# Reading side-chain replacements in a minibinder against a Bacteroidota toxin

Target, the toxin component of a Bacteroidota toxin-antitoxin system: MKVLILEVKTAQSVKALIRRRMLSELPSHLQNWDFNFAKKSKEKGKSAYVLVKEDSPSILEGCIIFSIHEVLGPFLDLLEVAPHNKGKAGKYKRISGCLIAYACGLSFERGENEDKGILTFKAMGKEKDSHTKLEDYYRRKYGAMMNPLGFMEIYPDPSRNLLEEYLFRNEN

Starting binder, 68 residues: MSEIKRWFKNLIDEIEKAVKADVYKDYINQPHSAAQRVKNLIDNLKKLLAKLPDDELKKLIESIVGKL

Predicted complex (target, then binder):
Amino acid sequence: MKVLILEVKTAQSVKALIRRRMLSELPSHLQNWDFNFAKKSKEKGKSAYVLVKEDSPSILEGCIIFSIHEVLGPFLDLLEVAPHNKGKAGKYKRISGCLIAYACGLSFERGENEDKGILTFKAMGKEKDSHTKLEDYYRRKYGAMMNPLGFMEIYPDPSRNLLEEYLFRNEN
Amino acid sequence: MSEIKRWFKNLIDEIEKAVKADVYKDYINQPHSAAQRVKNLIDNLKKLLAKLPDDELKKLIESIVGKL
Repeated sequence: MKVLILEVKTAQSVKALIRRRMLSELPSHLQNWDFNFAKKSKEKGKSAYVLVKEDSPSILEGCIIFSIHEVLGPFLDLLEVAPHNKGKAGKYKRISGCLIAYACGLSFERGENEDKGILTFKAMGKEKDSHTKLEDYYRRKYGAMMNPLGFMEIYPDPSRNLLEEYLFRNEN
Repeated sequence: MSEIKRWFKNLIDEIEKAVKADVYKDYINQPHSAAQRVKNLIDNLKKLLAKLPDDELKKLIESIVGKL
């Protein structure tokens, strides 16, 4: 899937690709990632995807793990941008939006019945205040809402809006 | 009944109480299917409680609430 991310220093769009991971490509704590994608991806039913720039395809800019949860349906198990993309000093932006939109697309493709197009995930930060701020961010930015199990959900209409904003409008 | 199954049943009961108290009805920006989604979650949990052995229920609990 071809997408555009934003280079902060230049304020210019950069061509990128979201694709299925290749063998032994996934990051871990050894590369200063907060999540061990290499380990998590070995669990049954987990699918891993990466975002890379077209001109630097060996450098991971972000990563997700997706599955079908027995209770929750289409589920975003992990989402992380590369360490060099975090915070105010981050090199590239729009990575999370592109990856969340891609996962919404996976929900439309792989979701069944009334779960189709619903994407479920947990808003997790390092600190307690970060949890609340992250929940508010996802609510405002992605139209997510909280379910009774304490997970955030993006429903089909907001999911379609994200596909349009991050995936389909980036067709150049 | 095992401790795992009792914990899982209590989770279902707490969700049903929240639904009966109308906690999820008419909140800001609710999608059309929010009430149906909650009902489907409850029905799924009840089916899994009746179907799964304790070791599978424990994995499911850990995926929902974390370690216990």

The target site combines strands and loops. Val71, Leu72, Pro148 and Leu149 offer nonpolar surface, His69 and Glu70 add polar side chains, and Asp115, Thr120, Glu153 and Tyr155 form an acidic, hydrogen-bonding patch.

All structures and outcomes here are computed, and none comes from an experiment. Each variant is made from and compared with the reference, the best design so far, which is initially the starting binder.

## 1. Ile64→Lys

Binder Ile64, in helix 4, only grazes target His69, Lys122, Leu149 and Phe151. What does lysine do here?

Prediction: The variant is a poorer predicted binder and is set aside. It has no reliable modelled placement, but a positive charge may be unwelcome near target Lys122 and its nonpolar neighbours.

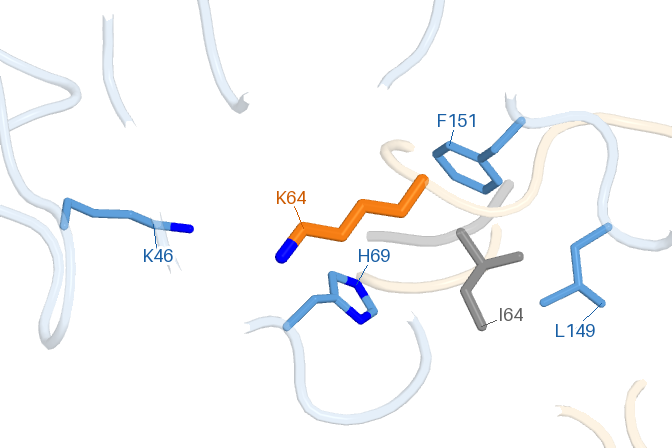
Ile64→Lys, with the old side chain gray, the new one orange, and target Lys46, His69, Leu149 and Phe151 blue. In every panel, a dashed line is a polar contact in that particular model; the text counts only contacts that most of the models share.

## 2. Leu48→Tyr

Leu48, in binder helix 3, rests against target Glu70. How does an aromatic ring fare?

Prediction: The replacement is predicted to be severely damaging, and the reference stands. The binder's position becomes uncertain, possibly because the rigid ring is too bulky beside this loop.

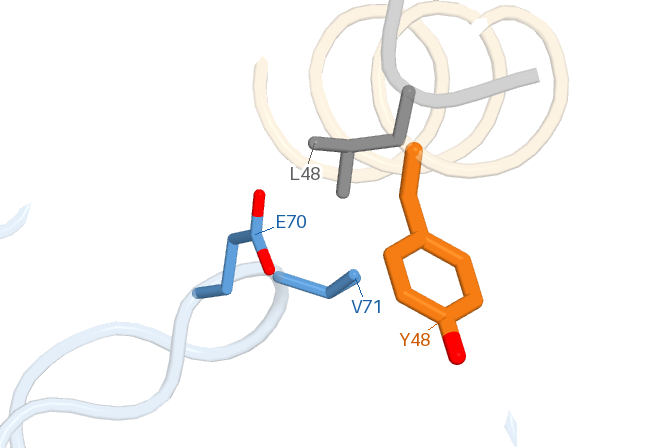
Leu48→Tyr beside target Glu70 and Val71.

## 3. Arg37→Val

Arg37, in binder helix 3, forms salt bridges with target Asp115 and Glu153, hydrogen-bonds to Thr120 and the Leu72 backbone, and lies against Ile118, Glu153 and Tyr155. What happens with valine?

Prediction: This variant is predicted to bind far more weakly, so Arg37 stays. No dependable arrangement emerges, presumably because a short, neutral side chain cannot supply those polar bonds.

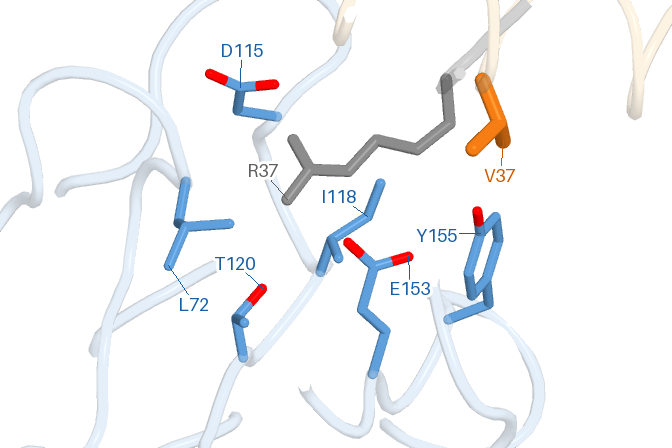
Arg37→Val laid onto the reference pose, with target Leu72, Asp115, Thr120 and Glu153.

## 4. Leu48→Gln

Binder Leu48 presents a branched hydrocarbon to target Glu70. How does glutamine compare?

Prediction: Glutamine gives a better predicted binder, which becomes the reference. Gln48 still meets target Glu70, and binder Asn44 gains contact with target Val71. A slender, flexible side chain may settle more easily against this loop.

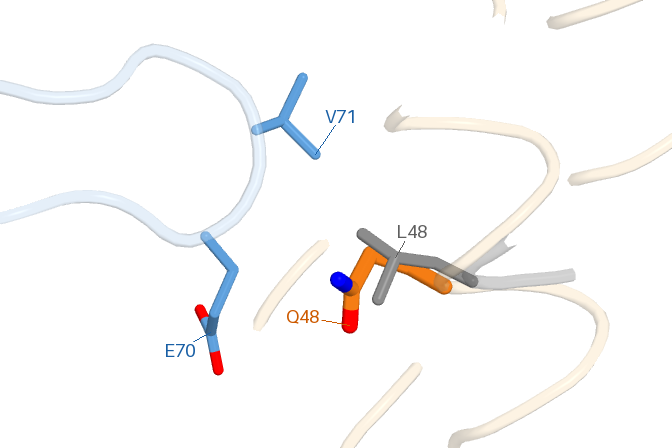
Leu48→Gln with target Glu70 and Val71.

## 5. Leu45→Met

Leu45, in binder helix 3, touches target Val71 and Leu149. What does methionine change?

Prediction: The replacement is predicted to be advantageous and is carried forward. Met45 keeps both partners, and binder Ile64 now reaches them too, while binder Val19 loses target Pro148. The flexible chain may let these nonpolar surfaces fit together better.

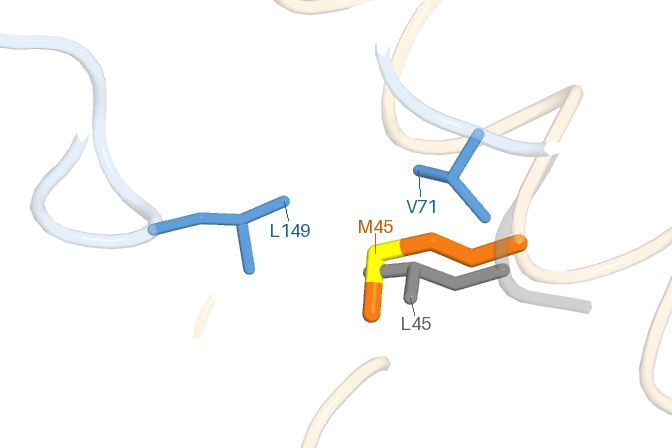
Leu45→Met with target Val71 and Leu149.

## 6. Ile15→Phe

Ile15, in binder helix 1, leans on target Leu149. What follows from the larger phenylalanine?

Prediction: The variant is predicted to bind more tightly and becomes the reference. Phe15 covers target Pro148 and Leu149, and binder Tyr27 gains hydrogen bonds to target Glu153 and Tyr155. In binder helix 3, Leu41 trades target Asn147 for Leu149, while Val38 loses Pro148 and Met45 loses Leu149. The broad ring probably suits this nonpolar loop, though the shifts elsewhere may contribute.

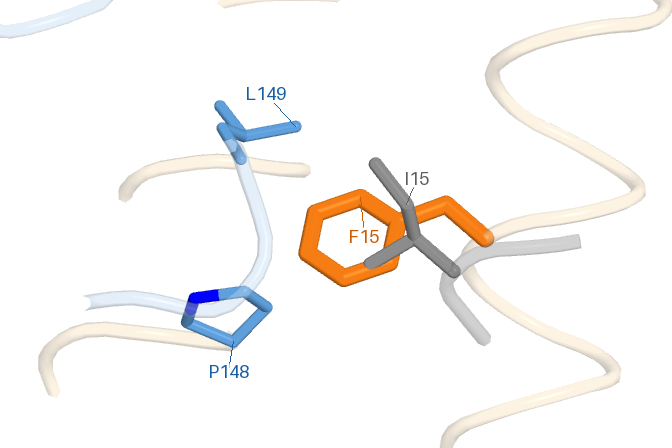
Ile15→Phe with target Pro148 and Leu149.

## 7. Leu60→Glu

Leu60, in binder helix 4, sits against target Val71. What is the effect of an acidic side chain?

Prediction: The result is a much poorer predicted binder and is dropped. Glu60 still touches Val71, while target Leu149 exchanges binder Leu41 for Ile64. A carboxylate is probably costly against nonpolar Val71 and near acidic Glu70.

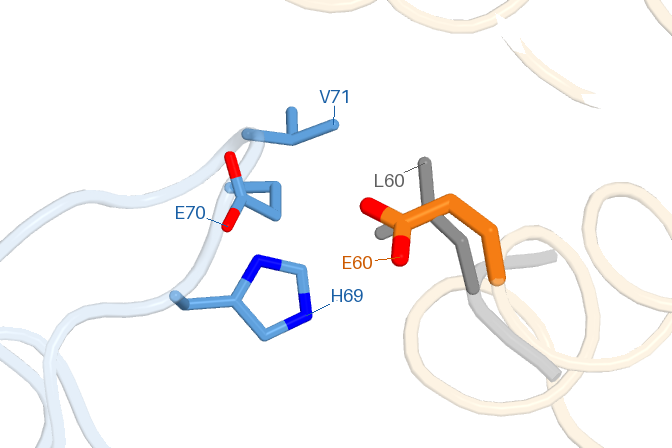
Leu60→Glu with target His69, Glu70 and Val71.

## 8. Gln36→Val

Gln36, in binder helix 3, contacts target Glu114. Does a switch to valine matter?

Prediction: The replacement is predicted to be tolerated, with little change, and the reference keeps Gln36. Valine also touches Glu114, suggesting that this contact does not need the amide.

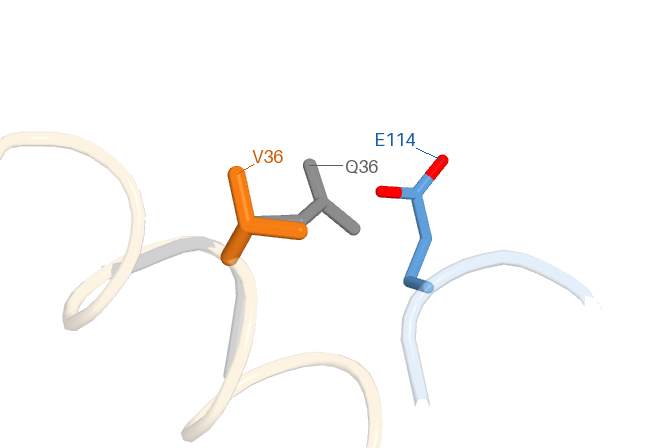
Gln36→Val beside target Glu114.

## 9. Ser63→Leu

Ser63, in binder helix 4, hydrogen-bonds to target His69. How does leucine perform?

Prediction: Binding is predicted to be weaker, so Ser63 remains. Leu63 touches target His69, Phe75 and Phe151. Binder Met45 regains target Leu149, and binder Ile64 leaves target His69 and Val71 for Phe151, its backbone bonding to Lys122. The new contacts apparently do not repay the lost serine hydrogen bond and altered packing.

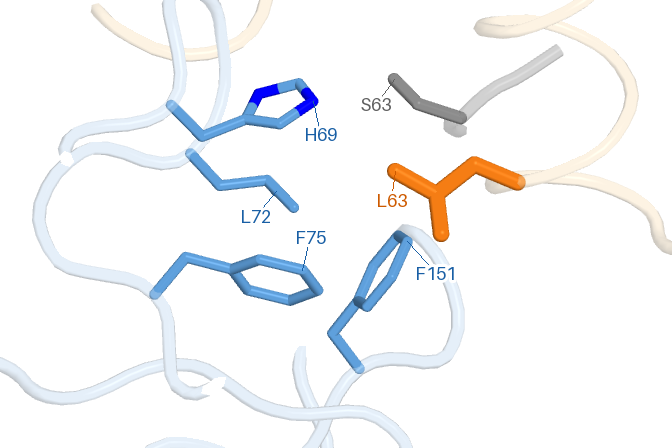
Ser63→Leu with target His69, Leu72, Phe75 and Phe151.

## 10. Tyr27→Ile

Tyr27, in binder helix 2, lies along target Met145, Met146, Asn147 and Pro148 and hydrogen-bonds to Glu153 and Tyr155. What happens when isoleucine takes its place?

Prediction: Isoleucine is predicted to be damaging and is not kept. It makes no lasting target contact. Target Pro148 exchanges binder Tyr24 for Val38, and target Leu149 exchanges binder Leu41 for Met45. Tyrosine's reach and hydroxyl are probably both missed.

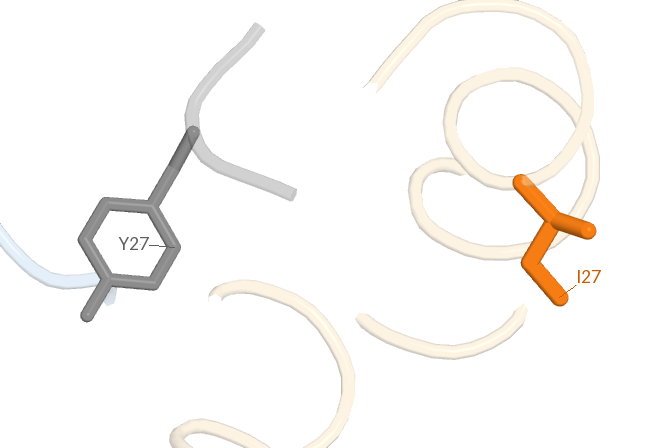
Tyr27→Ile, with the old binder laid onto the new pose and no target residue near enough to draw.

## 11. Arg37→Met

Binder Arg37 bridges target Asp115 and Glu153 amid its hydrogen bonds and packing. How does methionine, long but uncharged, compare?

Prediction: This is a far poorer predicted binder, and the reference is unchanged. As with valine, the complex cannot be modelled with confidence. Length alone seems insufficient without arginine's charge and hydrogen-bond donors.

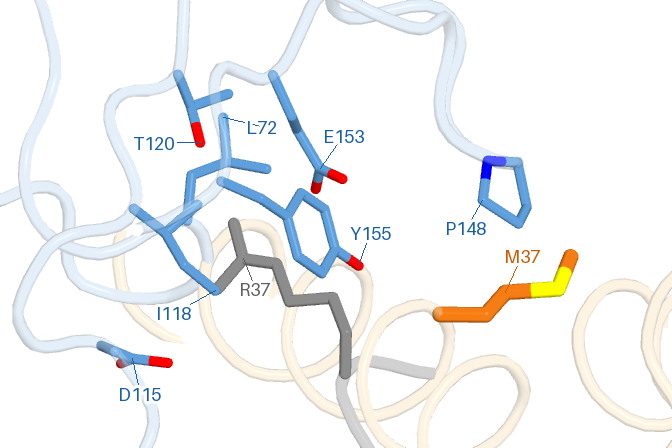
Arg37→Met laid onto the reference pose, with target Asp115, Ile118, Glu153 and Tyr155.

## 12. Gln48→Ser

Binder Gln48 rests on target Glu70. What does shortening it to serine do?

Prediction: The variant is predicted to bind about as well, and Gln48 stays. Serine only brushes target Glu70 and Val71, so close packing here appears dispensable.

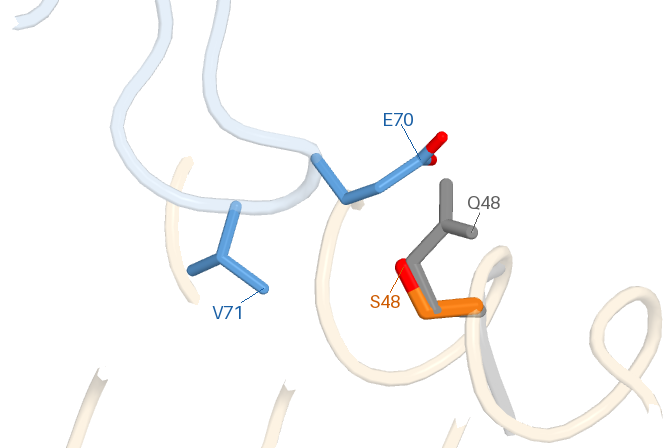
Gln48→Ser with target Glu70 and Val71.

## 13. Leu11→Phe/Ser33→Gly

Leu11, in binder helix 1, has no consistent target contact, and Ser33, in a binder loop, just skims target Tyr155. What do phenylalanine and glycine do together?

Prediction: The pair makes a better predicted binder, and both replacements enter the reference. Phe11 reaches target Leu149, while Gly33 remains marginal to Tyr155. Added nonpolar packing is a plausible explanation, but neither replacement is tested alone, so neither can take the credit.

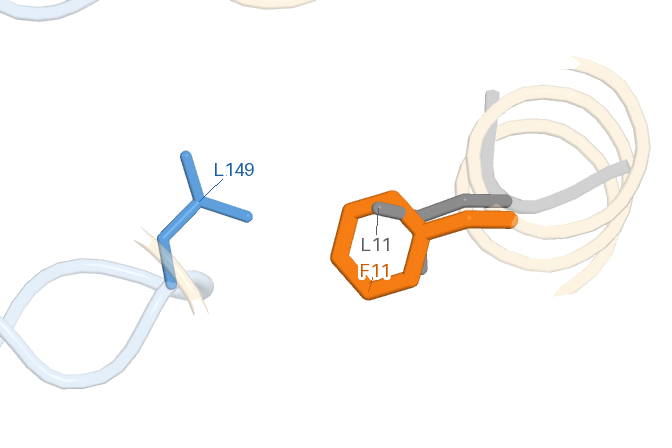
Leu11→Phe beside target Leu149.

## 14. Tyr27→Met

Binder Tyr27 now lines target Met146, Asn147 and Pro148, still bonding to Glu153 and Tyr155. How does flexible methionine fare?

Prediction: The variant is predicted to bind more weakly and is set aside. Met27 holds no stable target contact. Binder Asn40 gains target Glu114, and binder Ile64 takes over from Leu41 on target Leu149. Like isoleucine, methionine lacks the ring and hydroxyl that this position seems to use.

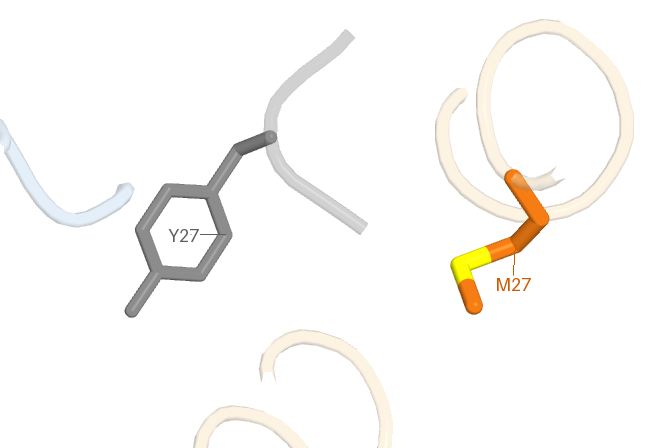
Tyr27→Met, with the old binder laid onto the new pose and no target residue within drawing range.

## 15. Leu60→Tyr

Binder Leu60 now touches target Glu70 and Val71. What is the effect of tyrosine?

Prediction: The replacement is predicted to be highly damaging, so Leu60 is retained. Tyr60 keeps only Val71. Binder Phe15, Tyr27 and Arg37 lose their links to target Leu149, Met146 and Thr120 respectively, although Tyr27 gains packing with target Glu153 and Tyr155, and binder His32 with target Pro156. These scattered changes suggest that the large ring shifts the whole binder.

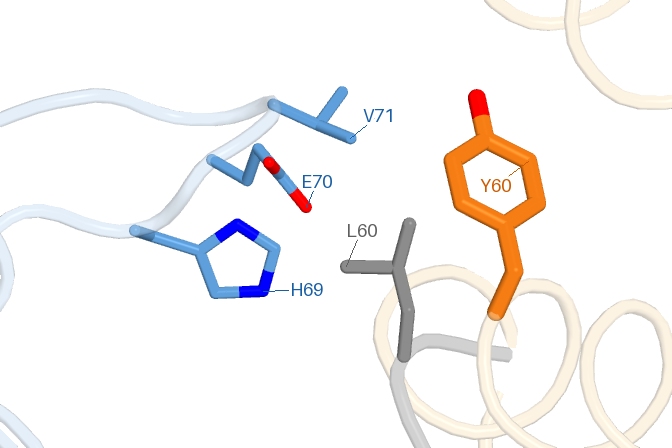
Leu60→Tyr with target His69, Glu70 and Val71.

## 16. Gln48→Met

Binder Gln48 places a polar side chain against target Glu70. Does nonpolar methionine behave differently?

Prediction: Methionine is predicted to be tolerated, with no clear gain, and the reference stands. It keeps the Glu70 contact. Since glutamine, serine and methionine perform alike, shape probably matters more here than polarity.

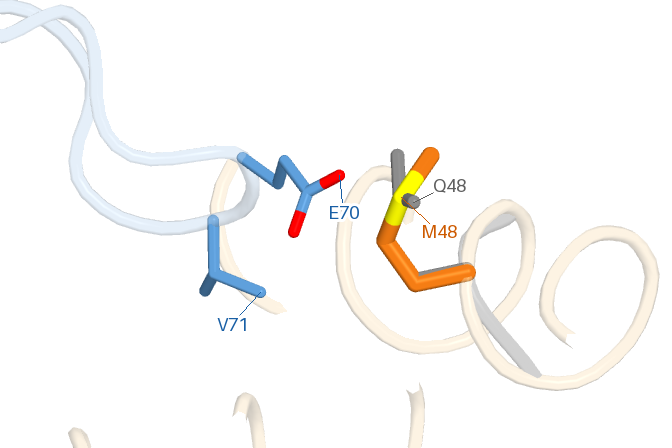
Gln48→Met with target Glu70 and Val71.

## The resulting design

Variant 13 is the best overall and a far better predicted binder than the start. It carries Leu11→Phe/Ile15→Phe/Ser33→Gly/Leu45→Met/Leu48→Gln.

Final sequence: MSEIKRWFKNFIDEFEKAVKADVYKDYINQPHGAAQRVKNLIDNMKKQLAKLPDDELKKLIESIVGKL

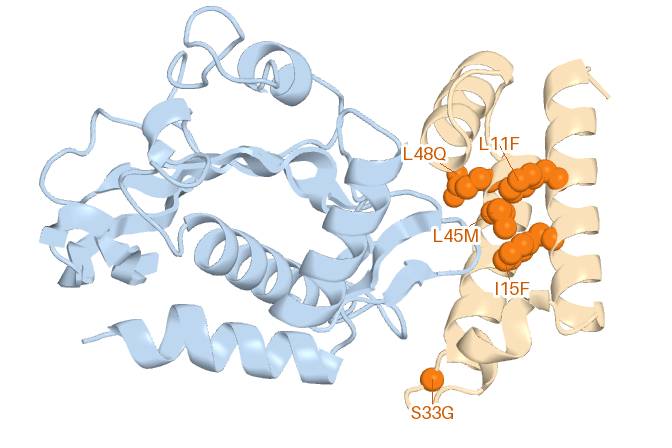
The whole final complex, with the target pale blue, the binder pale orange, and side chains that differ from the start as orange spheres.

## What this target wants from a binder

At the target's acidic patch, the predictions favor arginine at binder position 37, pairing with Asp115 and Glu153, and tyrosine at 27, bonding to Glu153 and Tyr155. The nonpolar substitutes tried are disfavored at both, especially at 37.

Over target Pro148 and Leu149, they favor aromatic cover from binder Phe15, with Phe11 supported only in combination with Gly33. Around target Val71, the modelled interface uses nonpolar binder residues Leu41, Met45, Leu60 and Ile64. The predictions argue against lysine at 64 and strongly against glutamate or tyrosine at 60. Beside target His69, they prefer a small hydrogen-bonding serine at 63 to leucine, even though leucine touches more of the target.

Binder position 36 accepts glutamine or valine. At 48, facing target Glu70, the predictions favor a small or flexible side chain over branched leucine and, above all, over bulky tyrosine.